Mutating a nanobody against a Thiocapsa poly(3-hydroxybutyrate) depolymerase

The target is poly(3-hydroxybutyrate) depolymerase from Thiocapsa, or possibly one domain of it: MADIFIERIHRLGLDRALDQVDALAELLVSELDAECTWNGNRLDFARSGASGCVEVTDSLLTLEVHLGFLFKPFRERIEQSIMEQLETLIPPSPC

The starting nanobody is: DVQLVESGGGLVQPGGSLRLSCAASGFISSLPVMGWFRQAPGKEREFIGGIKISTKIKYYAVSVKGRFTISRDNSKNTLYLQMNSLRPEDTAVYYCAASSDDGHPYYPPYAYWGQGTLVTVSS

Computed backbone of the complex, before any changes:
Amino acid sequence: MADIFIERIHRLGLDRALDQVDALAELLVSELDAECTWNGNRLDFARSGASGCVEVTDSLLTLEVHLGFLFKPFRERIEQSIMEQLETLIPPSPC
Amino acid sequence: DVQLVESGGGLVQPGGSLRLSCAASGFISSLPVMGWFRQAPGKEREFIGGIKISTKIKYYAVSVKGRFTISRDNSKNTLYLQMNSLRPEDTAVYYCAASSDDGHPYYPPYAYWGQGTLVTVSS
């Protein structure tokens, strides 16, 4: 279904995780000219050629991306870039 | 130094639509967050949705997902709330609000409030 699916356990708690995902949303807007919308704890994002969502709980972050025809060949590079951003925003462990 | 005036409320049948406006005046250019709230009789005030002005990121409460849409006029002084598929439980006084804090529209302290506009959804 989704071209990219990432699931990540975190220990930030809901409020801090939402702040980190909102920082991601701002990057999506500024860097990729995406439109972003929050519905509760779910961020929906879309731009030409790609769309997806992030859902956040107090311990889990789930990301899905759907790629248009022209972007499907770059799926692996796109996924790797997303994983690098997630490591920065949601580090795997303190220190 | 900021004034917010809501308009567009009224009586509408279930399933109907209504568009609320919030006219802002004063020192509006330094207000990064605007939002909509509602309060039904006997209930606590409820966040409906908001927008960060600089990024245009929109925030909606789950209770209104897919039914309400926030937009803003590029000429800058008016925030809109398009309400579709209205239900009797949407009956409330609707308030426009603004914050000088650049945070999630769900959480920042809103310092500026309109006087409210009544929306009644009844057959």

The site pairs a helix with a strand. The target's helix presents an acidic row of Asp15, Asp19, Asp22 and Glu26, interspersed with Leu18, Ala25 and Val29, and its strand runs from Cys36 through Thr37 and Trp38 to Asn39. The nanobody lays CDR2 and the adjoining framework along that strand, backbone to backbone, while side chains from CDR2 and CDR3 reach the helix. Numbering is sequential along each chain and follows no antibody scheme. All structures and outcomes here are computed predictions, and no affinity has been measured.

The first mutant is K52Y/K58W/Y59R, all in CDR2. In the starting nanobody, Lys52 forms salt bridges with target Asp22 and Glu26, Lys58 pairs its backbone with Cys36 and Trp38, and Tyr59 hydrogen-bonds to Asp22 while resting against Trp38. Predicted engagement of the target falls sharply. The mutant has no reliable placement, so there are no new contacts to read, though disturbing both partners of Asp22 is a plausible cause.

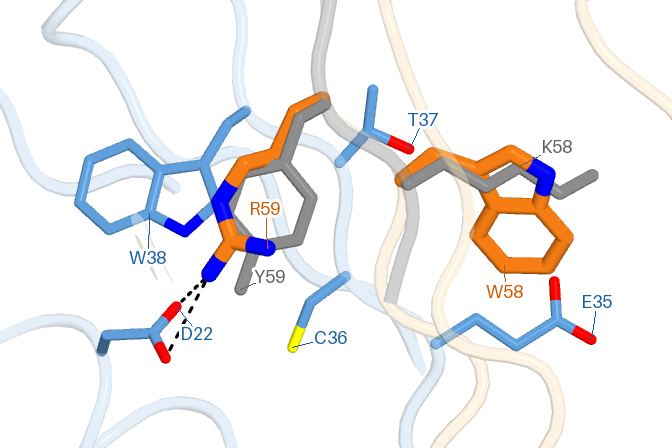
K58W and Y59R near target Asp22 and Glu35 through Trp38, with old side chains in gray, new ones in orange and target residues in blue. Throughout, dashed lines are the polar contacts of just the one model drawn; the text counts only contacts that most of the models share.

K58L/G103R changes the binder's strand-pairing Lys58 and a CDR3 glycine that has no lasting contact. This mutant is predicted to bind better and becomes the working design. Leu58 keeps the backbone bond to target Trp38, and Arg103 gains a salt bridge to target Asp19. The new charge pair is the likelier source of the gain, which comes even though binder Asp102 now sits near the similarly charged target Glu26.

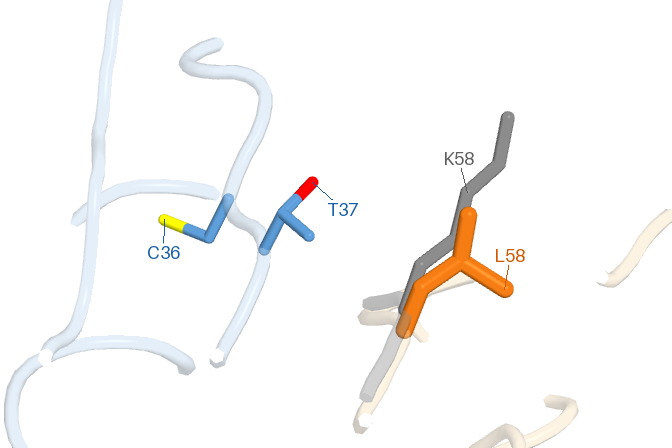
K58L beside target Cys36 and Thr37.

K52I/T55V/Y59E replaces the binder's bridging lysine, the threonine lying against target Glu26, and the tyrosine on target Asp22 and Trp38. Relative to the working design, it seems to strongly disfavor complex formation in the model. No dependable pose emerges. Removing a positive charge and adding a negative one opposite an acidic helix probably costs too much.

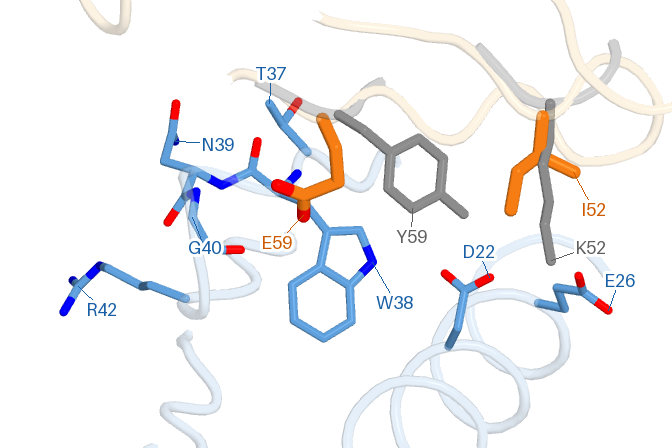
Y59E and K52I, with the mutant laid onto the earlier design's pose, near target Asp22, Glu26 and Trp38.

In T55S/Y107N/A111D, the outgoing Thr55 touches target Glu26, Tyr107 hydrogen-bonds to target Asp15 and leans on Leu18, and Ala111 has no steady partner. The combination seems to help predicted binding, and all three mutations are carried forward. Ser55 now hydrogen-bonds to Glu26, perhaps because the smaller side chain can aim its hydroxyl more freely. Asn107 merely rests against Asp15, and Asp111 stays clear of the target.

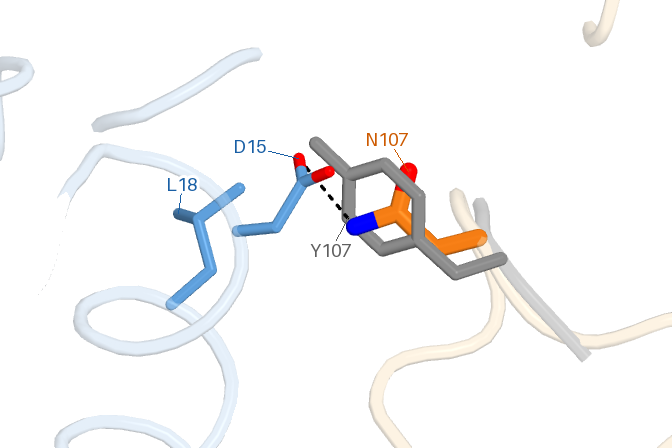
Y107N beside target Asp15 and Leu18.

N107Y/D111A reverses two of those mutations, removing the asparagine on target Asp15 and the unengaged aspartate. With both reversions in place, the binder appears to match the working design in predicted binding, and they are not kept. Tyr107 recovers its contacts with target Asp15 and Leu18. Since the earlier gain survives with only T55S remaining, the serine probably accounts for it.

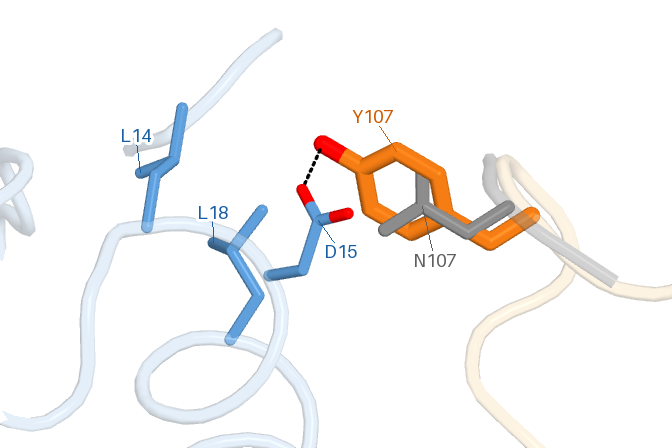
N107Y near target Leu14, Asp15 and Leu18.

P108A replaces a CDR3 proline that makes no steady contact with the target. Modelled engagement strengthens, and the mutation joins the working design. Alanine makes no contact either, so its own interactions do not explain the result. Freeing the backbone from the proline ring may let neighboring residues settle better against the helix.

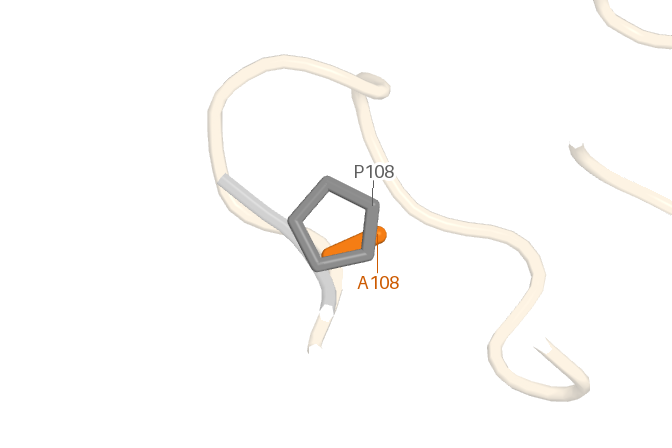
P108A, with no target residue close enough to be drawn.

I28T/R103G alters a CDR1 isoleucine with no lasting contact and removes the arginine paired with target Asp19. The mutant is predicted to bind worse. Gly103 holds nothing, binder His104 loses a backbone hydrogen bond to Asp19, and binder Asn107 lets go of target Asp15. Those losses cluster in CDR3, which casts more suspicion on R103G than on I28T.

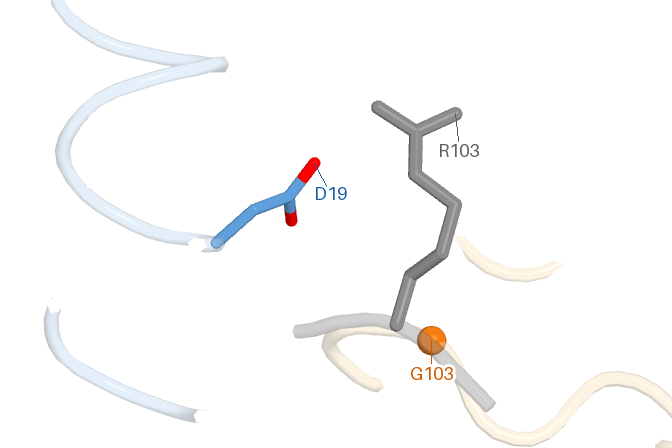
R103G opposite target Asp19.

L58T/R103G/N107Y changes three interface residues. Binder Leu58 pairs with the backbone of target Trp38, Arg103 bridges to Asp19, and Asn107 by now hydrogen-bonds to both Asp19 and the backbone of Asp15. Compared with the working design, the set is predicted to disfavor complex formation. Thr58 adds bonds to target Cys36 and Thr37, and Tyr107 contacts Asp15 and Leu18, but binder positions 103, 104 and 107 all lose their bonds to Asp19. Extra bonding along the strand apparently cannot make up for that.

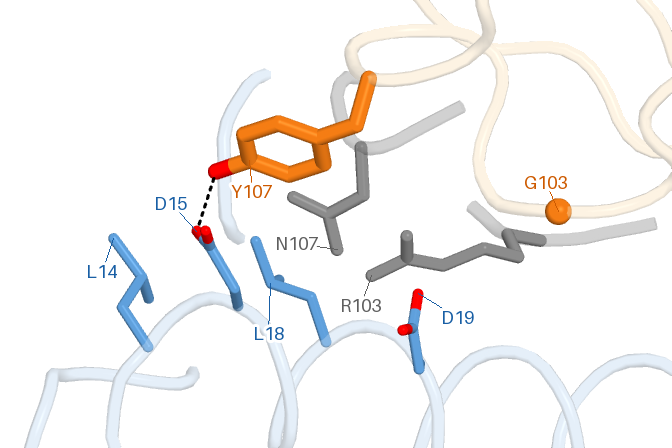
N107Y and R103G near target Leu14, Asp15, Leu18 and Asp19.

R103Y changes only the arginine, which both lies against target Asp19 and forms a salt bridge with it. The mutation seems to hurt computed binding. Tyrosine still lies against Asp19 but cannot pair with its charge, suggesting that bulk alone is not enough here.

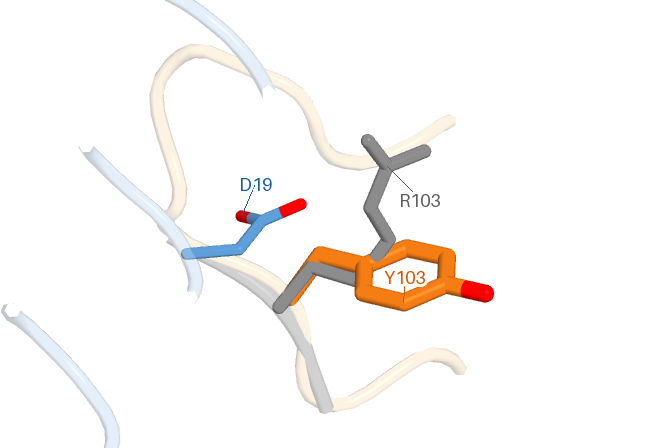
R103Y beside target Asp19.

K52P puts proline in place of the binder lysine that spans target Asp22 and Glu26. With it, the binder is predicted to fall far short of the working design. Pro52 has no steady contact, binder Ser55 loses its hydrogen bond to Glu26, and a new contact between binder Lys56 and target Val29 does not compensate. Losing the salt bridges is the obvious explanation, although proline may also distort CDR2.

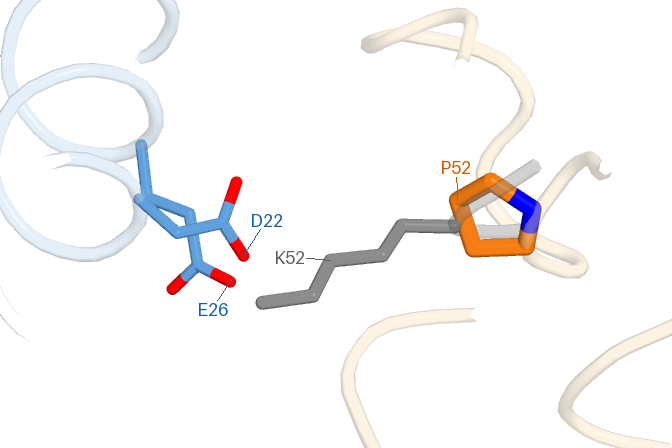
K52P facing target Asp22 and Glu26.

Y59G/R103Y removes the binder's ring from target Asp22 and Trp38, along with its salt bridge to Asp19. Predicted engagement weakens. Gly59 only grazes Trp38, and Tyr103 just brushes Asp19 and Asp22, while binder Lys52 settles against Asp22. Because R103Y is unfavorable by itself, the cost of losing Tyr59 cannot be separated out.

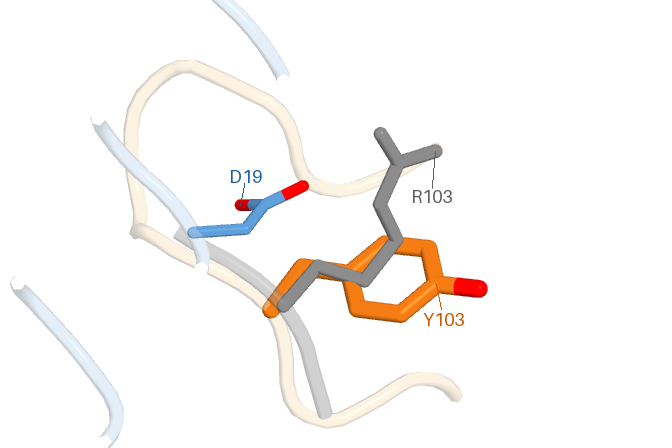
R103Y, from the Y59G/R103Y mutant, near target Asp19.

I28T/R103L/A108V changes two binder residues without steady contacts, plus the arginine on target Asp19. This mutant is expected to bind less well. Thr28 and Val108 remain off the target, and Leu103 hardly reaches Asp19. A hydrocarbon side chain offers little to a carboxylate, so the missing salt bridge is again the likely reason.

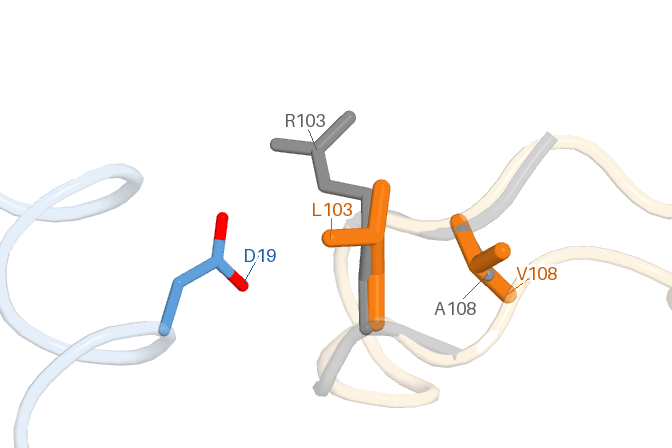
R103L and A108V with target Asp19.

S54K/R103Y/N107S replaces an unengaged CDR2 serine, the arginine on target Asp19, and the asparagine bonded to target Asp15 and Asp19. Relative to the working design, the modelled complex looks less favorable. Tyr103 and Ser107 make only glancing contact with Asp19, and Lys54 finds no partner. The binder's net charge is unchanged, which suggests that a positive charge needs to sit where it can reach an acid.

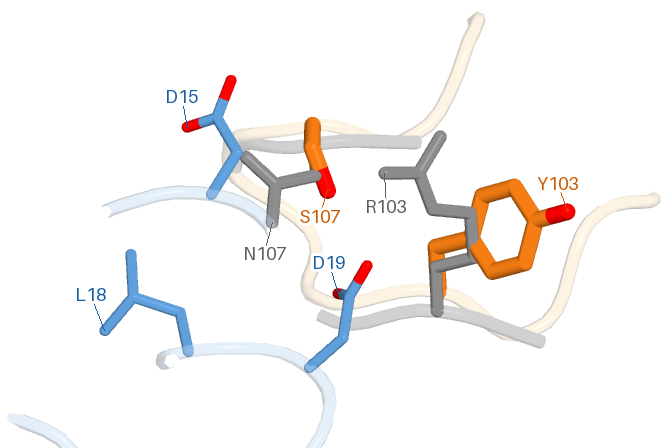
N107S and R103Y near target Asp15, Leu18 and Asp19.

I57A/Y59A trims two CDR2 side chains. Binder Ile57 nestles among target Ala25, Glu26, Val29 and Cys36, while Tyr59 covers Asp22 and Trp38. With both alanines in place, the binder is predicted to underperform the working design by a wide margin. It can no longer be placed with confidence. Presumably methyl groups are too small to fill the surface between helix and strand, though the share of each mutation is unknown.

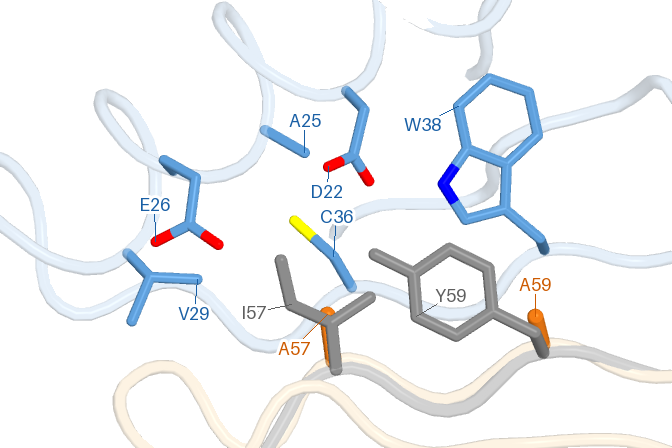
I57A and Y59A against target Asp22, Ala25, Glu26, Val29, Cys36 and Trp38.

R103G, on its own, removes the side chain paired with target Asp19. It seems to hurt predicted binding. Glycine only skims Asp19 and Asp22, and although binder Asp102 no longer sits close to target Glu26, that relief evidently does not repay the lost salt bridge. This supports crediting the arginine for the earlier gain from K58L/G103R.

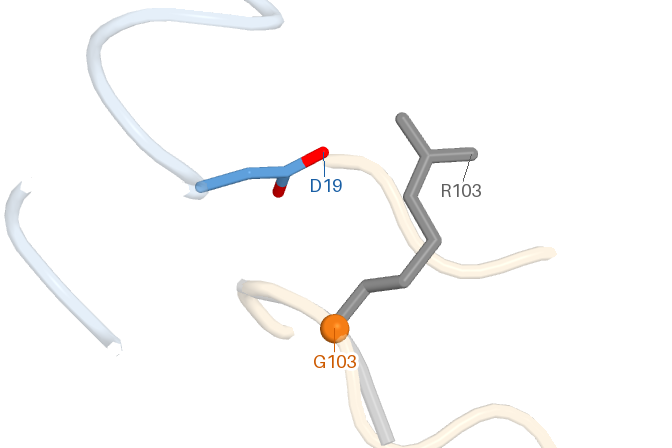
The single mutation R103G near target Asp19.

P32N/P105A replaces a proline in CDR1 and another in CDR3, neither in steady contact with the target. Computed engagement strengthens, and both mutations are kept. The new residues make no lasting contact themselves, but binder Ser55 now touches target Val29, binder Leu58 rests on Thr37, and binder Asp102 is no longer close to Glu26. The loops may be seating more comfortably, but the effect is indirect and cannot be assigned to either mutation.

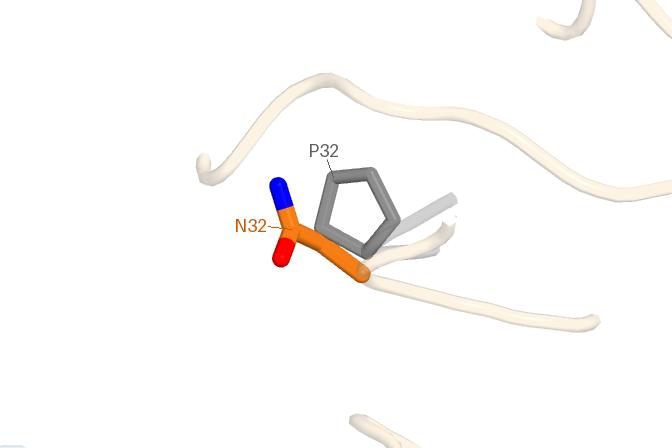
P32N, with no target residue near enough to be drawn.

The best design overall carries P32N/T55S/K58L/G103R/P105A/Y107N/P108A/A111D. Its interface is modelled with confidence, and it is predicted to bind far better than the starting nanobody.

Its sequence is: DVQLVESGGGLVQPGGSLRLSCAASGFISSLNVMGWFRQAPGKEREFIGGIKISSKILYYAVSVKGRFTISRDNSKNTLYLQMNSLRPEDTAVYYCAASSDDRHAYNAPYDYWGQGTLVTVSS

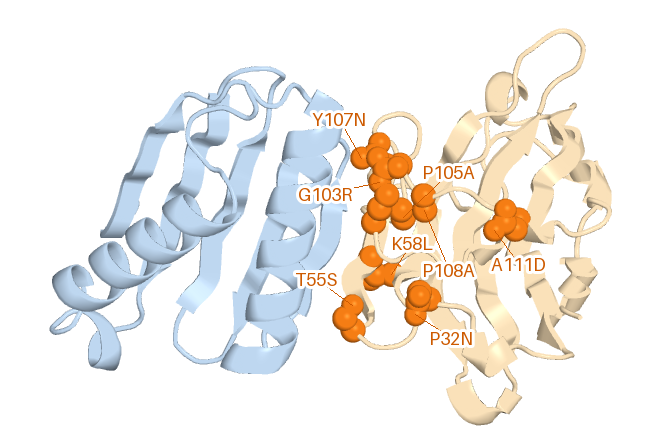
The whole final complex, with the target in pale blue, the binder in pale orange and side chains that differ from the start as orange spheres.

The predictions favor a binder that meets the acidic helix with well-placed positive charges: lysine at 52 for target Asp22 and Glu26, and arginine at 103 for Asp19. Around them they favor hydrogen-bond donors, particularly serine at 55 for Glu26. Binder His104 and Asn107 add bonds to Asp19, although tyrosine at 107 did about as well in one mutant that kept Arg103.

Between helix and strand, the favored designs keep substantial side chains, with a hydrophobic Ile57 against target Ala25 and Val29 and an aromatic Tyr59 that covers Trp38 while bonding to Asp22. Binder positions 58 and 60 hold the target strand largely through their backbones. Replacing prolines outside the contact surface, at 108 and jointly at 32 and 105, also improves predicted binding. The predictions disfavor an uncharged residue at 103 and, most strongly, proline at 52, replacing Lys52 and Tyr59 together, or trimming both Ile57 and Tyr59 to alanine.